Scientist: What surface of the target does the binder cover?

Colleague: A strand and loop near the start of the chain, the helices that follow, and a small patch farther along. The target is a RelE/StbE family mRNA interferase toxin from a type II toxin-antitoxin system in Verrucomicrobiota. Every structure and binding change we discuss is a computed prediction, with nothing measured.

Scientist: Here is the target sequence: MSQATEIYSREFDSVFLKLPPRIRELVEAKIRDLGSHLADFPHRRLKGRSEYRLRAGDYRIIYEFDRARNILYLIAIGHRREVYR

And here is the starting minibinder: EPERYVVSFTASPEEAPELIDLLFRFALENGLESSGVVYTREREGDNYRYTFSVPRAVYRSILRMEDDPEYYELYRAFRRSLSRDADSFAALLQ

Folding the sequences together gives this model.
Amino acid sequence: MSQATEIYSREFDSVFLKLPPRIRELVEAKIRDLGSHLADFPHRRLKGRSEYRLRAGDYRIIYEFDRARNILYLIAIGHRREVYR
Amino acid sequence: EPERYVVSFTASPEEAPELIDLLFRFALENGLESSGVVYTREREGDNYRYTFSVPRAVYRSILRMEDDPEYYELYRAFRRSLSRDADSFAALLQ
Repeated sequence: MSQATEIYSREFDSVFLKLPPRIRELVEAKIRDLGSHLADFPHRRLKGRSEYRLRAGDYRIIYEFDRARNILYLIAIGHRREVYR
Repeated sequence: EPERYVVSFTASPEEAPELIDLLFRFALENGLESSGVVYTREREGDNYRYTFSVPRAVYRSILRMEDDPEYYELYRAFRRSLSRDADSFAALLQ
């Protein structure tokens, strides 16, 4: 299976690039795994939205994808404590 | 449909946010909507290599960044990638 193309956004990178290196590596690994089987992945859609979420430790990654073109769009990332505040 | 061009630079996590913001601002000033600039990112040691797809108008304007103090650091970032991405940067200079 070919790896999905990962297209990033300014919003995603504004948070991602400030994460500690170990967390960046975890996030990268989760994204690579998601992109290795887009068609089979158990995508979890956000209620009432077009986007999906992926868990990476204490962080949530917001994404969209195009299955036909094998493209993964990384939209946002945030810490779960921020969601509860 | 406008031709698309590929440009890239390598930057540390500390440097990258400002450079990315500069490119998007530059693109906006040259009539490119945010949806028209897309990029991929690959880890390169402790740095990241950013690869952008831009319309021809943005591509041709990049050479003028050298003479613009606001965008000079972005121009230098593209210039520093020359030895690692010579084909993309050489295309920029043509």

Each round edits the parent sequence, meaning the best design so far. To begin, is glutamate in place of Tyr48 tolerated without loss of predicted affinity?

Colleague: No, predicted affinity falls sharply. Tyr48, on the binder's third strand, packs against the target's Phe16, Leu17 and Glu28 and hydrogen-bonds to its Arg24 and Glu28. Glutamate removes the ring and could bring negative charge near that Glu28. The variant has no reliable placement, so this explanation is an inference.

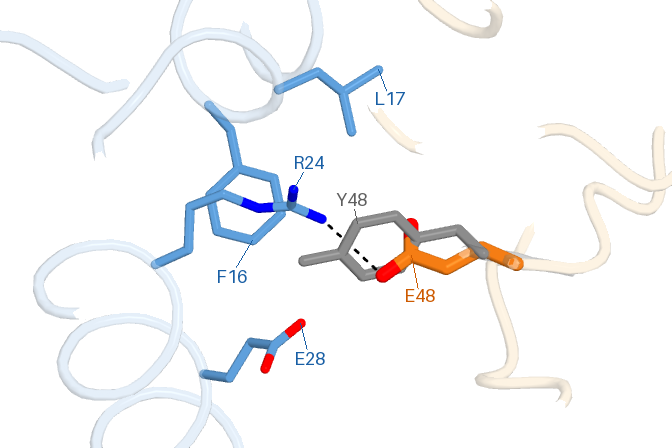
Glutamate in place of Tyr48 near target Phe16, Leu17, Arg24 and Glu28, with the old side chain gray, the new one orange and target residues blue. Here and below, any dashes link polar atoms that lie close in one sampled model; the text follows the consensus of the predictions, so the two can differ.

Scientist: With valine in place of Tyr48, is the variant expected to bind less well than the parent sequence?

Colleague: Yes, far less well in the prediction, again with an uncertain fit. Valine is hydrophobic but short, and it has no hydroxyl. That suggests avoiding charge isn't enough, and the site needs tyrosine's reach or hydrogen bonding.

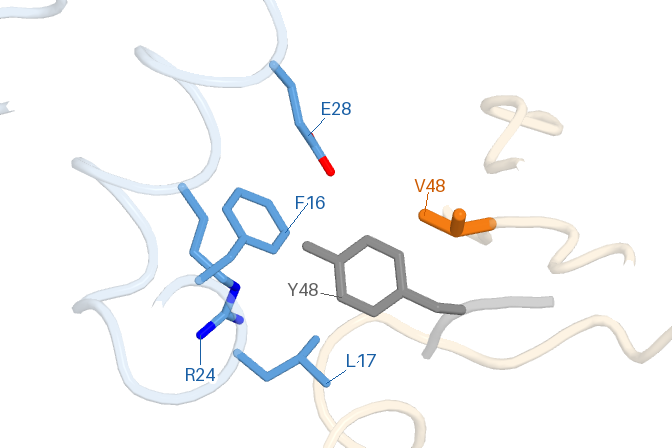
Valine in place of Tyr48, with target Phe16, Leu17, Arg24 and Glu28.

Scientist: Is glutamine in place of Phe24 bad news for binding?

Colleague: No, the prediction is neutral. On the binder's first helix, either side chain rests against the target's Arg10, so a ring seems optional here. The binder's Tyr48 loses its hydrogen bond to target Arg24, at no evident net cost. We keep phenylalanine.

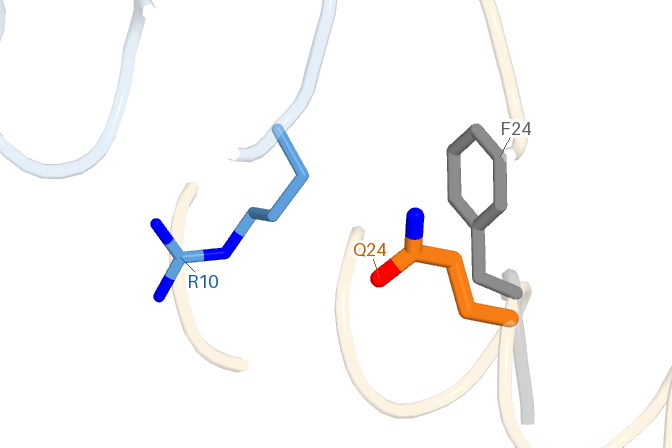
Glutamine in place of Phe24, beside target Arg10.

Scientist: Would asparagine in place of Thr40 make the binder better?

Colleague: Probably, yes: predicted binding improves. Threonine, on the binder's second strand, only grazes the target's Thr5, Glu6 and Tyr8. Asparagine's amide reaches farther and hydrogen-bonds to the backbone of Glu6, which plausibly secures the neighboring strands. This becomes the parent sequence.

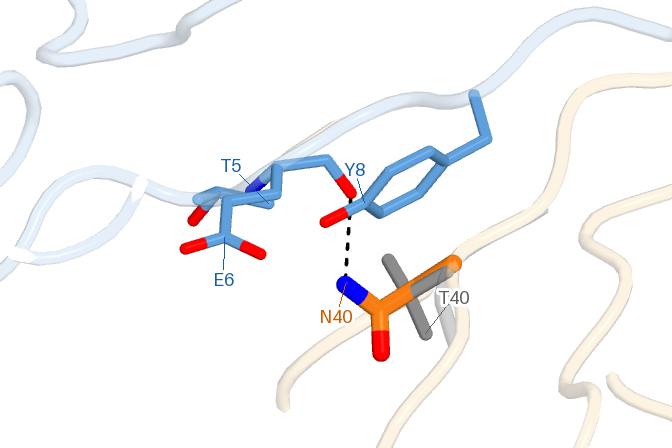
Asparagine in place of Thr40, with target Thr5, Glu6 and Tyr8.

Scientist: Take serine in place of Arg41 together with glutamate in place of Arg84. Which is predicted to bind more strongly, that variant or the parent sequence?

Colleague: The parent sequence comes out ahead in the prediction. Arg41, on the binder's second strand, lies against the target's Tyr8 and Phe16 and forms salt bridges with its Asp13 and Glu28. Serine keeps only the Tyr8 contact. Binder position 84, in a loop, has no lasting contact either way. The lost bridges or the charge reversal could matter, and this round can't separate them.

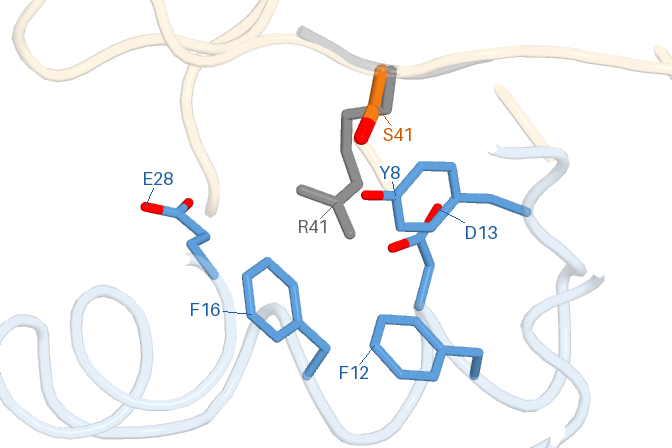
Serine in place of Arg41, with target Tyr8, Phe12, Asp13, Phe16 and Glu28.

Scientist: Are leucine in place of Pro17, valine in place of Thr51 and methionine in place of Leu63 tolerated together?

Colleague: Yes, and predicted affinity even improves. Proline, in the binder's first helix, touches only the target's Leu17. Leucine extends that packing to Ser14 and Lys18, and generally suits a helix well. Binder positions 51 and 63 stay clear of the target before and after. The wider packing is a plausible cause, though no edit is isolated, and all three carry forward.

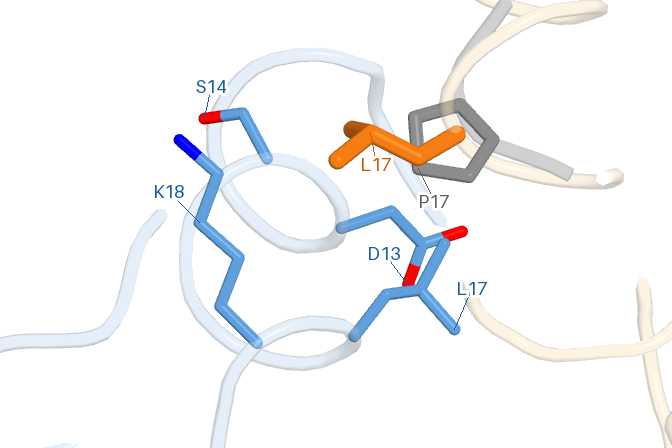
Leucine in place of Pro17, with target Asp13, Ser14, Leu17 and Lys18.

Scientist: With alanine in place of Pro13, leucine in place of Phe24 and glutamine in place of Tyr39, is the variant expected to bind less well than the parent sequence?

Colleague: Yes, the predicted loss is large. Tyr39, on the binder's second strand, pairs backbone to backbone with target Tyr8, packs against Tyr8, Ser9 and Asp13, and hydrogen-bonds to Asp13 and the Ser9 backbone. Glutamine keeps the Tyr8 contacts and the Asp13 bond and touches Arg10, but loses Ser9 and the Asp13 packing.

In the binder's first helix, alanine only brushes target Leu17, where proline sat snugly. Leucine still meets target Arg10, but the binder's Asp21 loses its salt bridge there. New hydrogen bonds from binder Val37 and Tyr50 evidently don't compensate, and the blame can't be divided among the edits.

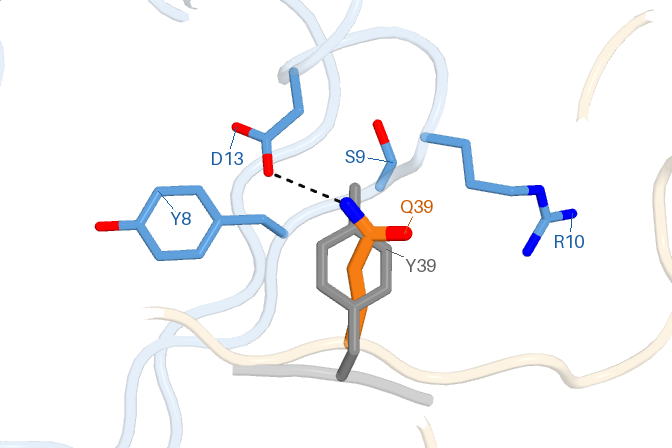
Glutamine in place of Tyr39, with target Tyr8, Ser9, Arg10 and Asp13.

Scientist: Is valine in place of both Pro13 and Tyr39 bad news for binding?

Colleague: Yes, predicted binding suffers badly, and no convincing complex emerges. Valine could in principle keep the backbone pairing at binder position 39, but it lacks the ring and hydroxyl that tyrosine offers target Ser9 and Asp13. Proline's packing on target Leu17 may be disturbed too, so either edit could be responsible.

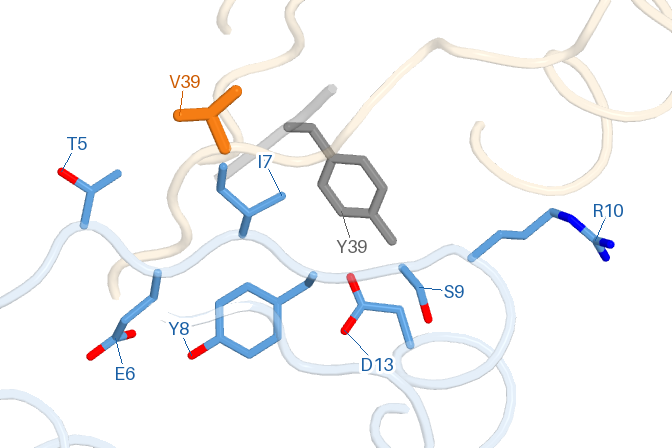
Valine in place of Tyr39, along target Thr5 through Arg10 and Asp13.

Scientist: Would glutamine in place of Asp21, plus tyrosine in place of Phe24, make the binder better?

Colleague: Probably not; predicted binding looks unchanged. Glutamine gives up aspartate's salt bridge to target Arg10, while tyrosine lies against that arginine as phenylalanine does. The binder's Phe89 also picks up target Thr5. The bridge may be dispensable, or its loss may be offset. The parent sequence stays.

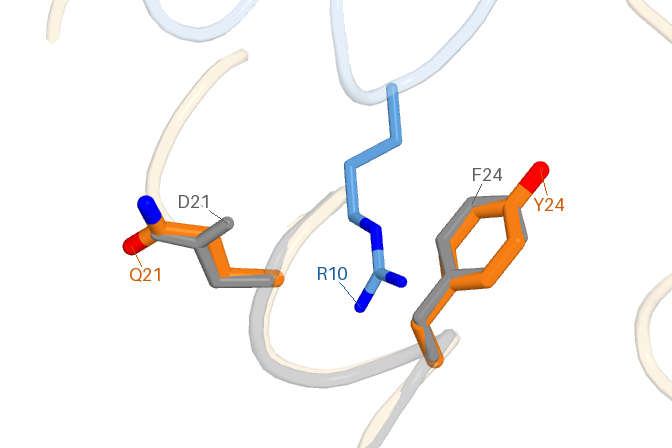
Glutamine in place of Asp21 and tyrosine in place of Phe24, beside target Arg10.

Scientist: How does tyrosine in place of the binder's Leu17, with histidine in place of Tyr48, rank against the parent sequence?

Colleague: The parent sequence is predicted to bind far more strongly, and the variant's position is unresolved. Histidine is aromatic, but it may be too short to bond with target Arg24 and Glu28 as Tyr48 does. The new tyrosine might also crowd the target's Ser14, Leu17 and Lys18, where leucine fits.

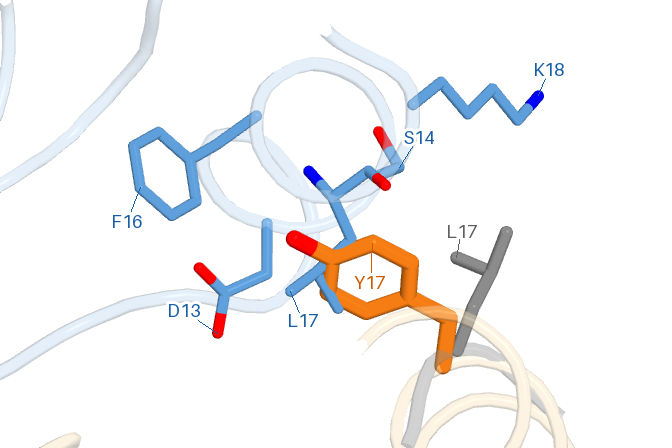
Tyrosine in place of binder Leu17, overlaid on the parent sequence's pose, with target Asp13, Ser14, Phe16, Leu17 and Lys18.

Scientist: Is asparagine in place of Tyr48 tolerated?

Colleague: No, much of the predicted affinity is lost, along with any dependable fit. Asparagine can hydrogen-bond, but it is short and offers little surface to target Phe16 and Leu17. Taken with glutamate and valine, this suggests the site wants a large ring and a polar tip together.

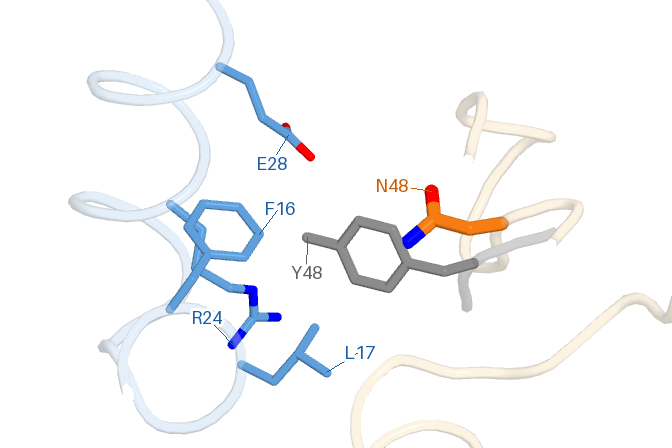
Asparagine in place of Tyr48, with target Phe16, Leu17, Arg24 and Glu28.

Scientist: Now valine in place of the binder's Leu17, leucine in place of Phe24 and asparagine in place of Tyr50. Is that predicted to bind less well than the parent sequence?

Colleague: Yes, it is expected to bind much less well, with no trustworthy arrangement to inspect. Valine may fall short of leucine's contacts on the target helix, and the edit at 24 removes the ring beside target Arg10. Tyr50, on the binder's third strand, scarcely reaches target Asp13 and Leu17, but could support the binder's own fold. The cause remains open.

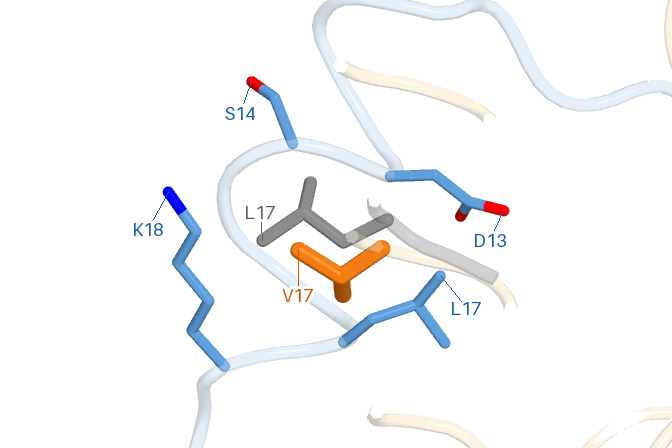
Valine in place of binder Leu17, with target Asp13, Ser14, Leu17 and Lys18.

Scientist: Is glutamine in place of Arg43 bad news for binding?

Colleague: Yes, predicted binding suffers. Arg43, on the binder's second strand, forms a salt bridge with target Glu28, which the shorter, neutral glutamine hardly reaches. The binder's Arg41 picks up a bridge to that glutamate, apparently without making up the loss. A long, positive side chain seems to suit position 43.

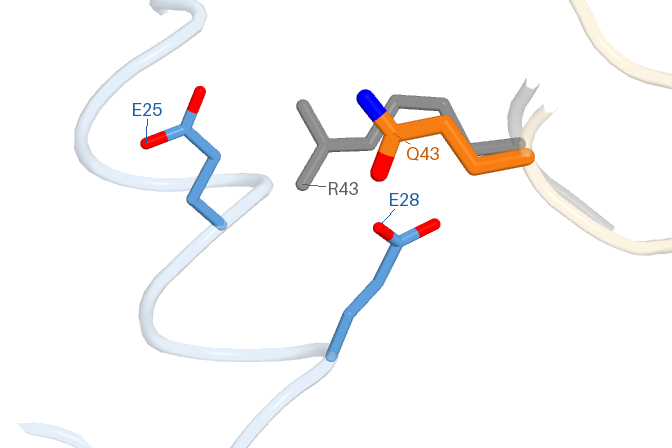
Glutamine in place of Arg43, with target Glu25 and Glu28.

Scientist: Would valine in place of Ile20 make the binder better?

Colleague: Probably not; it looks worse in the prediction. Both pack against target Arg10 from the binder's first helix, and binder Phe89 even gains target Thr5, so the contacts don't explain the drop. Valine is one carbon smaller and may simply fill the space less well.

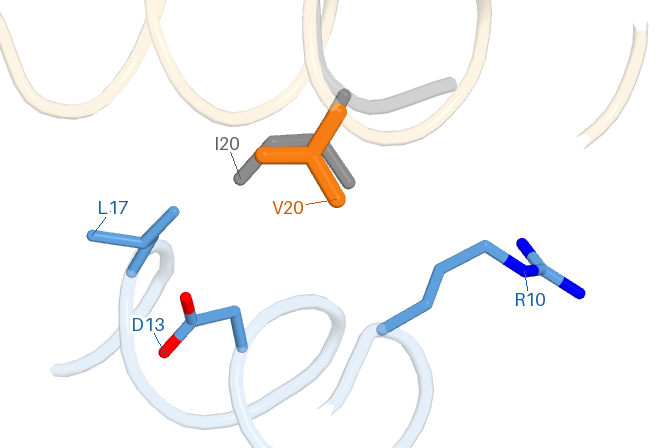
Valine in place of Ile20, with target Arg10, Asp13 and Leu17.

Scientist: Which is expected to bind more strongly, the parent sequence or a variant with glutamine in place of Arg43 and glutamate in place of both Tyr48 and Leu92?

Colleague: The parent sequence, by a wide predicted margin, and the variant can't be placed with confidence. The edits at 43 and 48 each hurt alone, and both remove partners of target Glu28. Leu92, on the binder's fourth helix, packs against target Thr5 and Ile71. A charge might sit poorly there, but its effect is masked.

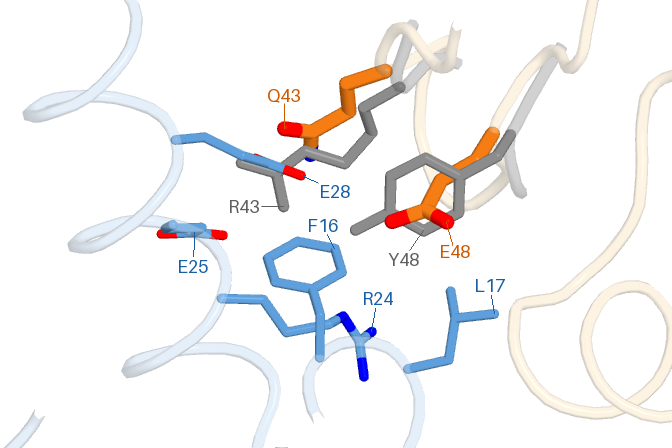
Glutamate in place of Tyr48 and glutamine in place of Arg43, overlaid on the parent sequence's pose, with target Phe16, Leu17, Arg24, Glu25 and Glu28.

Scientist: Is serine in place of Arg41 tolerated alongside alanine in place of Leu92?

Colleague: Yes, and predicted affinity rises, so both join the parent sequence. Serine gives up the salt bridge to target Asp13 and the packing on Phe16, and only skims Tyr8. Alanine keeps target Thr5 but loses Ile71. Meanwhile, binder Ile20 gains target Asp13, and binder Phe89 gains Thr5. Smaller side chains may let the surfaces settle differently, though neither edit can claim the credit. Serine also appeared in an earlier, weaker variant, so its own effect is unclear, but Arg41 evidently isn't essential.

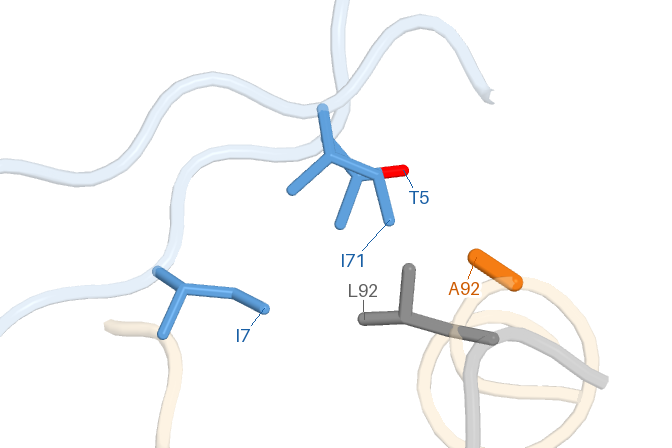
Alanine in place of Leu92, with target Thr5, Ile7 and Ile71.

Scientist: With glutamate in place of the binder's Leu28, is the variant expected to bind less well than the parent sequence?

Colleague: No, it is predicted to bind better, and we keep it. Leucine, on the binder's first helix, makes no stable contact with the target. Glutamate forms a salt bridge with target Arg10, which binder Asp21 also engages. That added charge pairing is the likely reason.

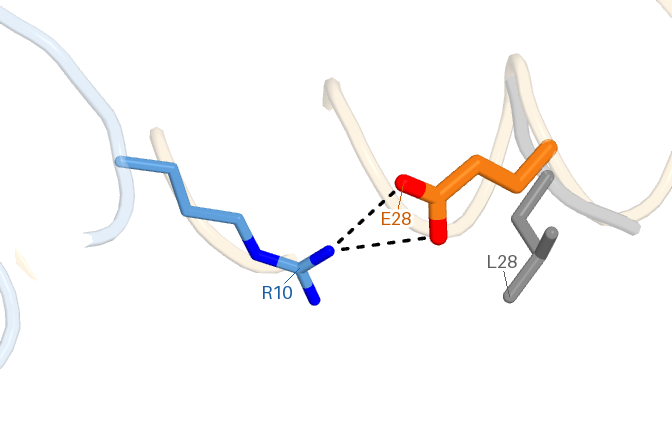
Glutamate in place of binder Leu28, beside target Arg10.

Scientist: Which design comes out best overall?

Colleague: That last one, with a confidently modelled interface and far better predicted binding than the start. It carries Leu17, Glu28, Asn40, Ser41, Val51, Met63 and Ala92.

Its sequence is: EPERYVVSFTASPEEALELIDLLFRFAEENGLESSGVVYNSEREGDNYRYVFSVPRAVYRSIMRMEDDPEYYELYRAFRRSLSRDADSFAAALQ

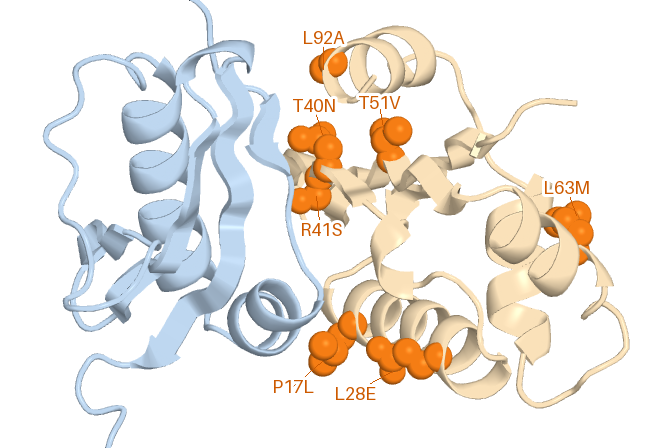
The whole final complex, with the target pale blue, the binder pale orange and side chains that differ from the start as orange spheres.

Scientist: So what does this target want from a binder?

Colleague: The predictions most clearly favor tyrosine at binder position 48, covering target Phe16 and Leu17 while hydrogen-bonding to Arg24 and Glu28. They also favor arginine at 43 for that same glutamate, and asparagine at 40 for the target's Glu6 backbone. Tyr39 appears to anchor the strand pairing, although it is only ever changed alongside Pro13.

On the binder's first helix, they favor isoleucine at 20 and glutamate at 28 around target Arg10 and, less certainly, leucine at 17 against the target helix. Position 24 accepts phenylalanine or glutamine, and tyrosine in combination. Small residues at 41 and 92 work together.

The edits they argue against are replacing Tyr48 with smaller or acidic residues, swapping Arg43 for neutral glutamine and shortening Ile20. Changing Pro13 and Tyr39 together also looks costly.